Nanobody substitutions against a cystatin domain

The surface covered by the binder ran across the target's β-strands and adjoining loops, where valine, alanine, leucine and proline lay among polar threonine, glutamine and tyrosine side chains. The target was a cystatin domain-containing protein from Amniota, and the binder was a nanobody (VHH). All structures and outcomes here were computed, not measured in a laboratory.

Target sequence: RLAGGEACSSPSPALQTRGTAGEAQRIEQKENKVYTVFTAVEYKTQVVAGTNYFIKVDVGQGEHLHLRVFQPLPHKNEAPSLTAYQTGKTANDPLNYF

Starting nanobody: QVQLVESGGGLVQAGGSLRLSCAASGYTFSNYDFGWYRQAPGKERELVAGINDGGDSTYYADSVKGRFTISRDNAKNTVYLQMNSLKPEDTAVYYCAAGDPERIGSYYWGQGTQVTVSS

Modelled complex:
Amino acid sequence: RLAGGEACSSPSPALQTRGTAGEAQRIEQKENKVYTVFTAVEYKTQVVAGTNYFIKVDVGQGEHLHLRVFQPLPHKNEAPSLTAYQTGKTANDPLNYF
Amino acid sequence: QVQLVESGGGLVQAGGSLRLSCAASGYTFSNYDFGWYRQAPGKERELVAGINDGGDSTYYADSVKGRFTISRDNAKNTVYLQMNSLKPEDTAVYYCAAGDPERIGSYYWGQGTQVTVSS
Repeated sequence: RLAGGEACSSPSPALQTRGTAGEAQRIEQKENKVYTVFTAVEYKTQVVAGTNYFIKVDVGQGEHLHLRVFQPLPHKNEAPSLTAYQTGKTANDPLNYF
Repeated sequence: QVQLVESGGGLVQAGGSLRLSCAASGYTFSNYDFGWYRQAPGKERELVAGINDGGDSTYYADSVKGRFTISRDNAKNTVYLQMNSLKPEDTAVYYCAAGDPERIGSYYWGQGTQVTVSS
């Protein structure tokens, strides 16, 4: 959870930096776009055998993406991976499980 | 820095109950996801139950569904594991872990509490 809204504290710089840098590149390639803004502003988690992070990302000009990043269980020492994303979102679109 | 201290472990007969507590100290308990893990001798550590920061998503391993309940009390900075209908197979060291909201994939761990279920 990032503190971009009223429900949480300050945004997590490490999540913004670490959780979105490689994801930006992957999405840029798939969408054939360049994102000069890629700022995680909100997230929520779903506990599975690991953790799904659902991340709302501000990509500028009012456009937002919703990402799903899977983090394997901590004792596996495996990197998180982008498993899905949604484009065409706005700041007001609620972040939902998908 | 988050510090986690587990308590409530012990020796119990099969069919009995225990309630584990994980007391967390740190700056923003309410932002953390928590999990209870266990490790029996000679086995890999396994996730038993998990709860997200809002408490609206929980996970249970198939081996404990219906018997164990994870909960959190943000006012007391504490996560609980209610363990009912205990079996000898539940014998293990139980660990509390907190997921670092600033670093996906980084976790804080407690030192563990022993649970022993006698037949």

Numbering is sequential along each chain and follows no antibody scheme. Substitutions always refer to the binder, and target residues are marked as such. Each variant was built on the incumbent, the best design up to that point, and compared with it.

Variant 1. Logged I51F+S57R+Y59T. Predicted affinity for the target: worsened. In the starting CDR2, I51 had grazed target V47, S57 had hydrogen-bonded to that residue's backbone, and Y59 had rested against target V47, V48 and A49. The variant could not be placed reliably. Losing a small hydrogen-bonding group or a broad ring could have mattered, but the effects were inseparable. The starting design remained the incumbent.

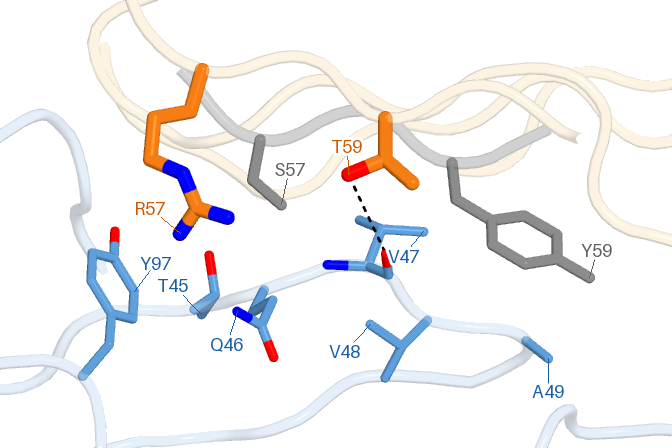
S57R and Y59T near target V47, V48 and A49, with old side chains in gray, new ones in orange and target residues in blue. Only one of the repeated predictions is pictured each time, with dashes for its possible hydrogen bonds; the description keeps to bonds found in a majority of the models.

Variant 2. One would have expected G50L to bind about as tightly as the incumbent. Glycine had only brushed target V47, whereas leucine reached target V47, G50 and L73. Elsewhere, binder Y37 met target H75 and binder Y107 met target Q71, but binder D56 lost its hydrogen bond to target Y97. Gains and loss may have cancelled, and leucine was not adopted.

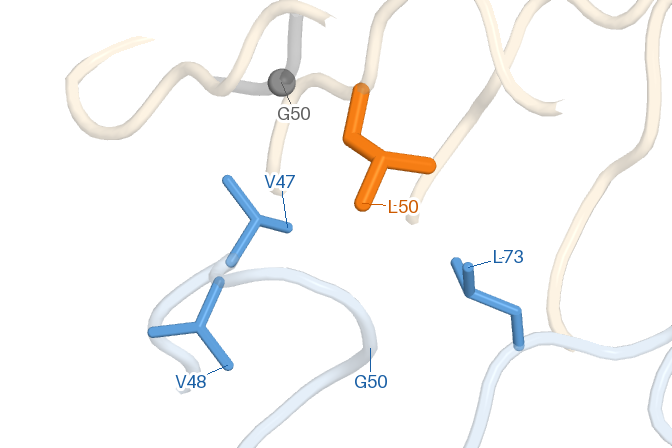
G50L beside target V47, V48, G50 and L73.

Variant 3. G99E+E102F made predicted binding stronger. Both positions lay in CDR3. G99 had made no lasting contact, while glutamate lay against target Y53 and hydrogen-bonded to it and to target T51, whose hydroxyls suit a carboxylate. At 102, contact with target S12, including a backbone hydrogen bond, gave way to phenylalanine against target P13. Either change could have helped, and both entered the incumbent.

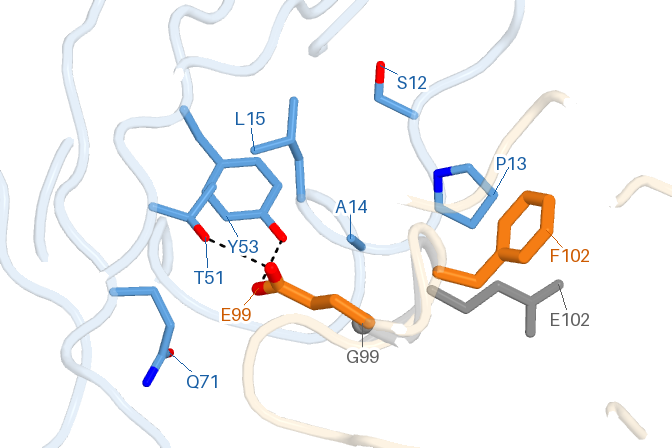
G99E and E102F with target S12, P13, T51 and Y53.

Variant 4. Logged G50Y+Y59V. Predicted affinity: greatly worsened. No dependable complex emerged, and the pair was dropped. Tyrosine may have crowded the space between binder G50 and target V47, or valine may have been too short to replace the ring covering target V47 through A49.

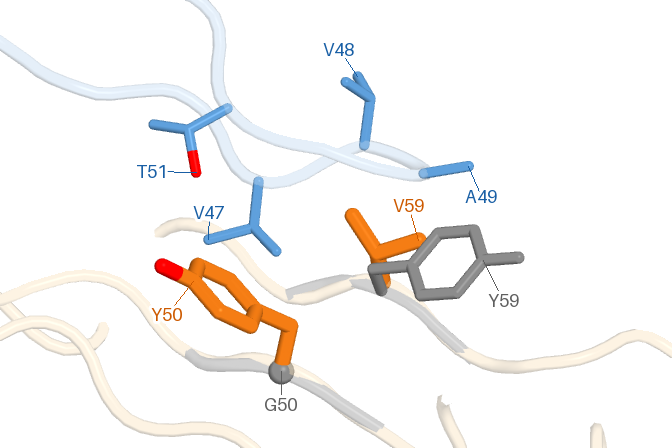
G50Y and Y59V laid onto the earlier design's pose, near target V47, V48 and A49.

Variant 5. G50L, now on the incumbent carrying E99 and F102, was expected to bind more tightly. Leucine turned a glancing touch on target V47 into steady nonpolar contact, this time with no accompanying loss elsewhere. Its value apparently depended on the rest of the binder, since it had been neutral in variant 2. L50 was carried forward.

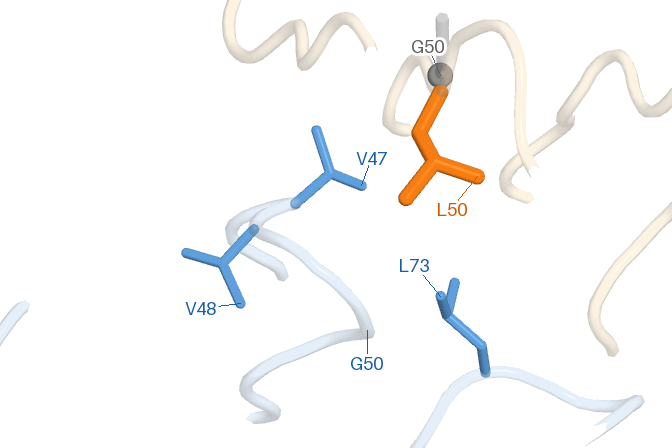
G50L with target V47, V48, G50 and L73.

Variant 6. N31Q+F102S+R103K made modelled binding much weaker. Position 31 lost its faint touch on target Y43. Serine at 102 only skimmed target A14 and L15, where phenylalanine had leaned on target P13. R103 had grazed target T17, but lysine sat near target R18, suggesting repulsion between positive charges. The binder also shifted, losing the contacts of N52, D56 and E99 with target T45, Y97 and T51, respectively, although N52 and E99 lost only their close packing. Nothing was kept.

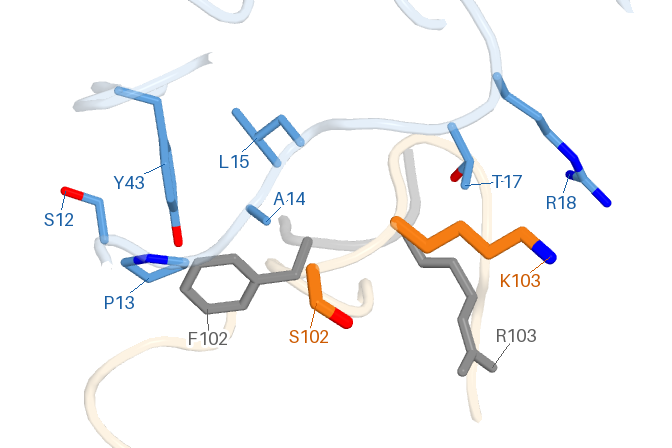
F102S and R103K near target P13, A14, L15, T17 and R18.

Variant 7. Logged D53E+Y59W+I104W. Predicted affinity: sharply worsened. Binder D53 had formed a salt bridge with target R1, Y59 had covered target V47 through A49, and I104 had nestled among target A14, Y53, Q71 and P80. Every replacement was larger, so crowding was plausible, but there was no trustworthy placement to confirm it. The incumbent stood.

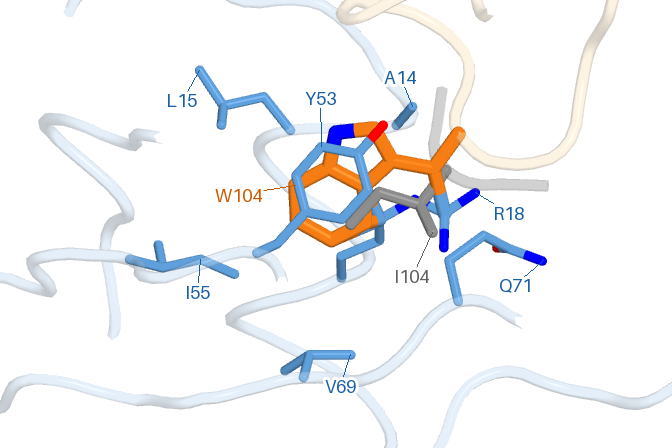
I104W among target A14, L15, Y53, V69 and Q71.

Variant 8. One would have expected G55L+Y59N+I104V to bind far more weakly than the incumbent. G55 had had no regular partner on the target, while the other substitutions shrank side chains that covered nonpolar surface. Reduced coverage, or leucine straining a loop at a glycine position, might explain why no convincing complex formed. The variant was discarded.

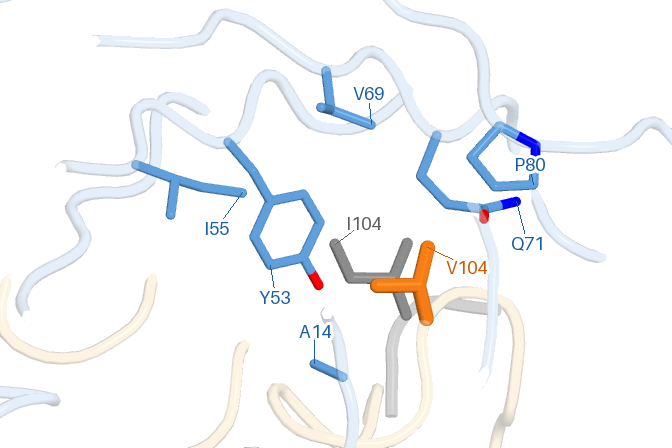
I104V laid onto the earlier design's pose, near target A14, Y53, Q71 and P80.

Variant 9. E99D+Y107P made predicted binding far weaker. E99 had hydrogen-bonded to target T51 and Y53, and Y107 had lain against target P74. Aspartate keeps the charge but shortens the reach, while proline removes the aromatic ring and restricts the backbone. Either could have caused the uncertain placement, and neither was retained.

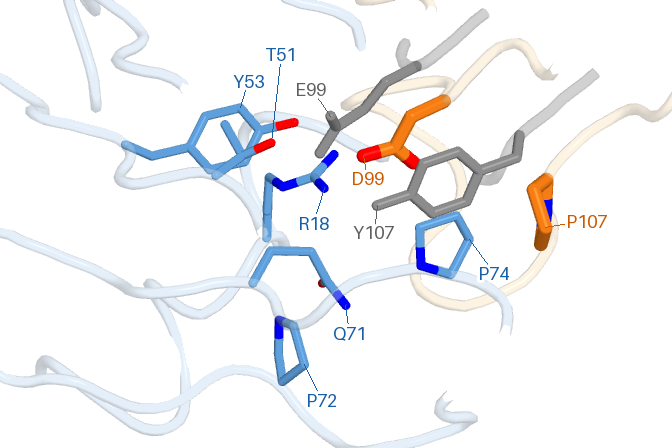
E99D and Y107P near target T51, Y53, P72 and P74.

Variant 10. Logged T58I+F102W+Y107K. Predicted affinity: much worsened. Binder T58 had just reached target V47, and the rings of F102 and Y107 had met target P13 and P74, respectively. The new contacts could not be established. Aromatic faces suit proline rings, so lysine at 107 was a reasonable suspect, though the other changes could not be excluded. The incumbent was unchanged.

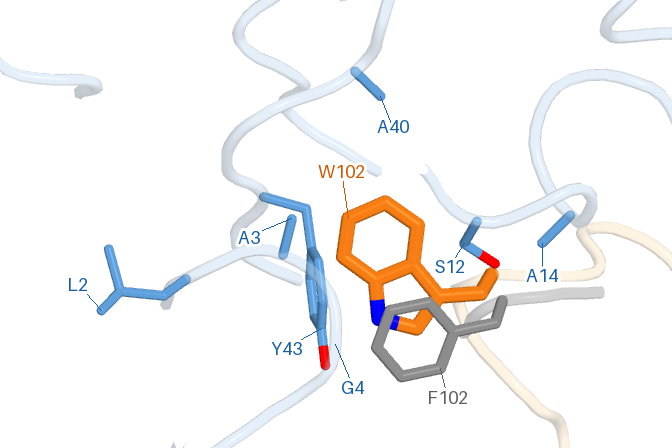
F102W near target S12, A14 and Y43.

Variant 11. I51K+D56L+G105L was expected to bind much less tightly than the incumbent. I51 had brushed target V47, D56 had paired with target R1 and hydrogen-bonded to target Y97, and the G105 backbone had bonded to target Q71. Leucine cannot replace aspartate's polar interactions and might have been too bulky at 105, while lysine put a charge in a nonpolar position. The variant found no reliable fit and was set aside.

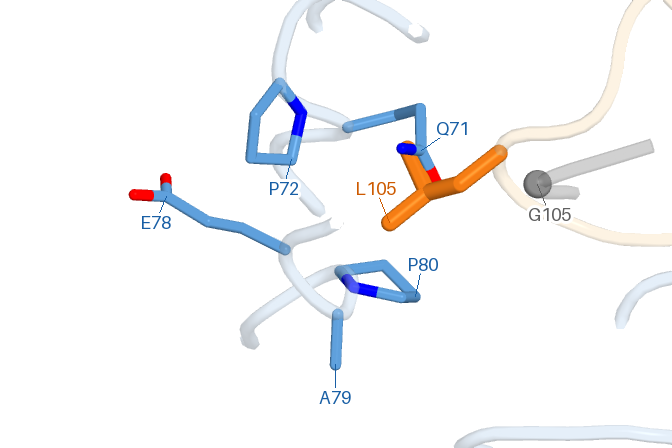
G105L laid onto the earlier design's pose, near target Q71, P72 and P80.

Variant 12. P101V made computed binding weaker. Valine kept proline's contact with target Y43 and added target Y53. Binder L50 reached target L73, and binder N52 and D53 gained hydrogen bonds to target T45 and Y43, respectively. However, binder D33 lost its hold on target T45, and N52 no longer fitted closely against it. Proline may have been holding CDR3 in a useful shape, and it stayed.

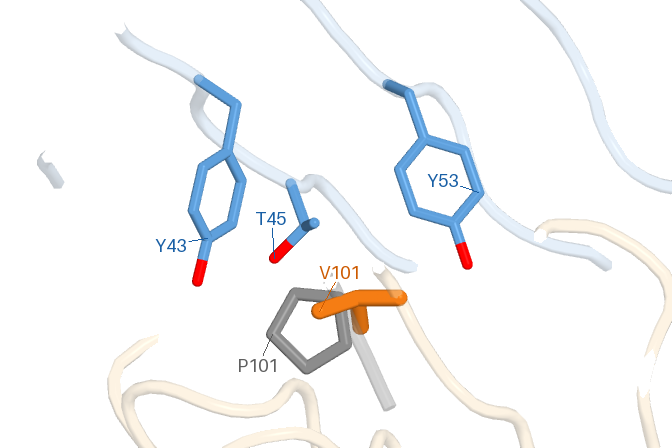
P101V beside target Y43, T45 and Y53.

Variant 13. Logged D33N+I104M+S106T. Predicted affinity: improved. Asparagine at 33 preserved the hydrogen bond to target T45 without a charge, though both it and binder N52 lost close packing there. Flexible methionine at 104 kept target Y53 and P80, exchanging target A14 and Q71 for the hydrophobic L15 and V69. Neither residue at 106 engaged the target steadily. All three were carried forward, with the credit unassigned.

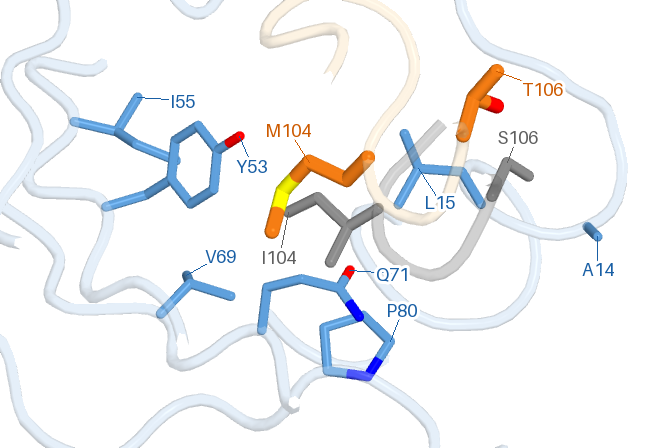
I104M and S106T with target A14, L15, Y53, V69, Q71 and P80.

Variant 14. One would have expected D100N to bind about as tightly as the incumbent. Both side chains only grazed target Y53, so the charge seemed unimportant. Binder M104 lost contact with target L15 at no evident cost. D100 was retained.

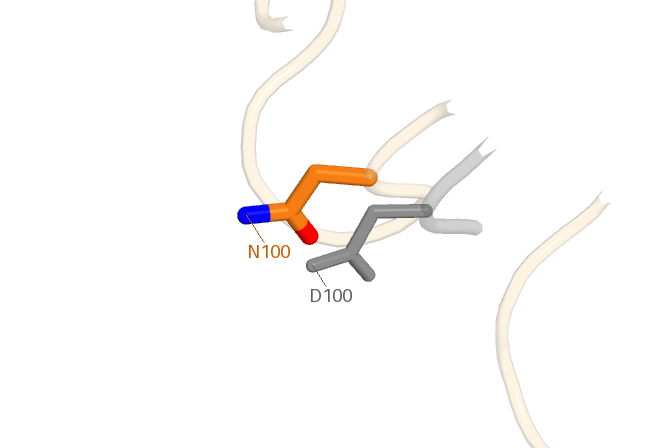
D100N, with no target residue close enough to be drawn.

Variant 15. Y32F+Y59F made predicted binding essentially no different. Position 32 had no steady contact before or after, and F59 covered target V47 through A49 as tyrosine had, suggesting that the hydroxyl was dispensable. Target L15 passed from binder M104 to binder F102. The incumbent stayed.

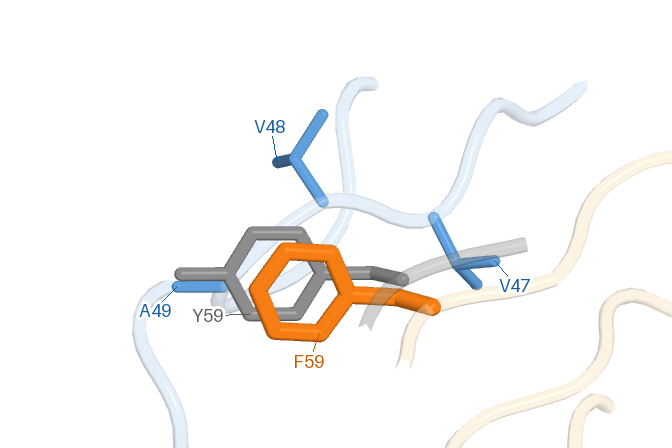
Y59F beside target V47, V48 and A49.

Variant 16. Logged L50W+Y59D. Predicted affinity: greatly worsened. Both original side chains had rested on target V47, with Y59 extending over target V48 and A49. Tryptophan may have overfilled the space, and aspartate would have set a charge against nonpolar surface. No credible complex was available to distinguish these explanations, and both changes were rejected.

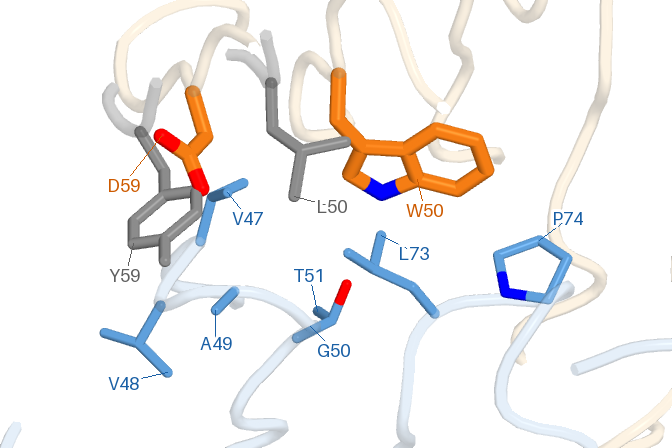
L50W and Y59D near target V47, V48, A49 and L73.

Variant 17. Y59F+M104I was expected to bind about as well as the incumbent. Phenylalanine again preserved the contacts with target V47 through A49. Isoleucine kept target Y53 and P80, and traded target L15 and V69 for Q71. Either side chain therefore seemed adequate at 104, which cautioned against crediting methionine alone for variant 13. Neither change was adopted.

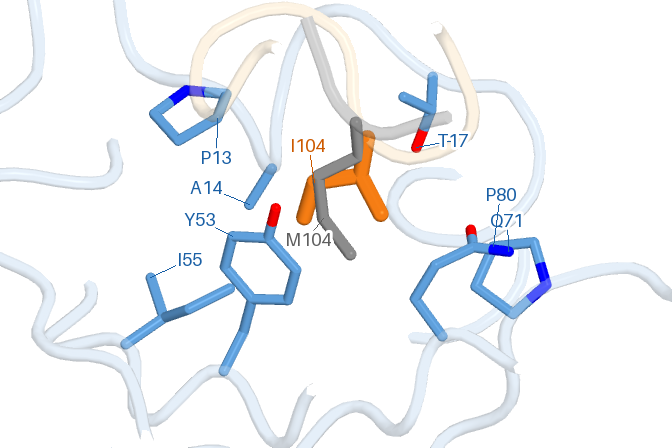
M104I near target Y53, Q71 and P80.

Variant 18. Y59F+D100N+M104I made modelled binding about the same. F59 and I104 repeated their contacts from variant 17, and N100 remained at the fringe of target Y53. Binder Y37 gained contact with target H75, while binder Y107 lost a hydrogen bond to the backbone of target P72. These conservative changes appeared tolerable together, but did not displace the incumbent.

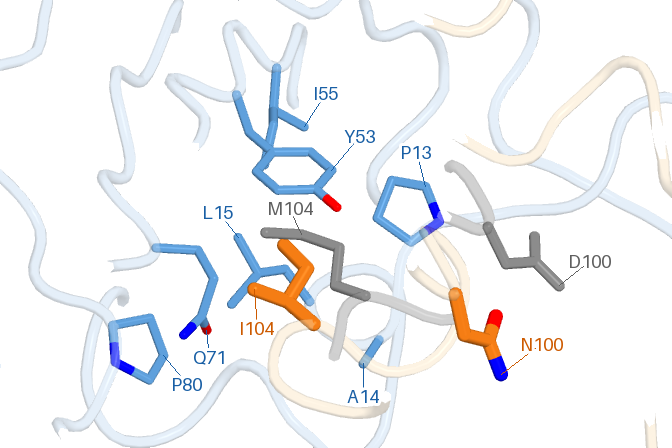
M104I and D100N with target L15, Y53, Q71 and P80.

The best design overall was variant 13, carrying D33N+G50L+G99E+E102F+I104M+S106T relative to the start. It was predicted to bind far better than the starting nanobody, although confidence in its interface was only moderate.

Final nanobody: QVQLVESGGGLVQAGGSLRLSCAASGYTFSNYNFGWYRQAPGKERELVALINDGGDSTYYADSVKGRFTISRDNAKNTVYLQMNSLKPEDTAVYYCAAEDPFRMGTYYWGQGTQVTVSS

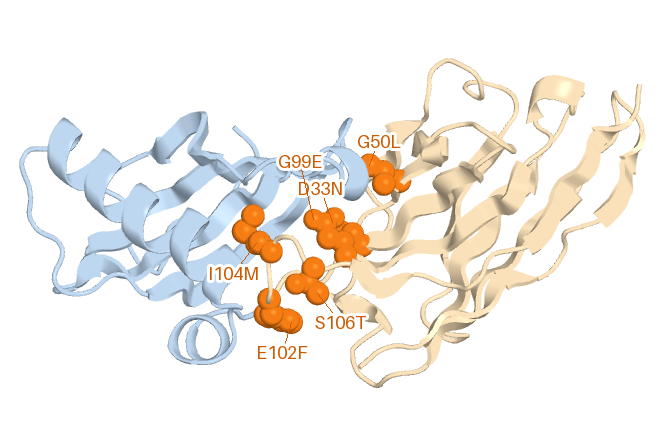
The whole final complex, with the target in pale blue, the binder in pale orange and side chains that differ from the start as orange spheres.

The predictions favored nonpolar cover for the target surface from V47 to A49: leucine at binder position 50, given the revised CDR3, and tyrosine or phenylalanine at 59. They favored methionine or isoleucine at 104 against target Y53 and P80, and proline at 101 against target Y43. Binder Y37, Y107 and W109 met target P74, while binder L47 met target L73. F102 arrived in an improved variant but had no steady contact in the final model.

Polar groups completed the predicted interface. Binder E99 reached target T51 and Y53, binder N33 and N52 bonded to target T45, and binder D56 bonded to target Y97. Binder S57 engaged the backbone of target V47, and the backbone of binder G105 engaged target Q71.

The predictions disfavored valine at 101, the only loss traced to a single substitution. Other warnings came from combinations and were less certain: large aromatics at 50, tryptophan or small side chains at 59 and 104, a shorter acid at 99, loss of the aromatic ring at 107, and lysine close to target R18. Overall, they favored well-fitted nonpolar side chains bordered by polar groups long enough to reach their partners.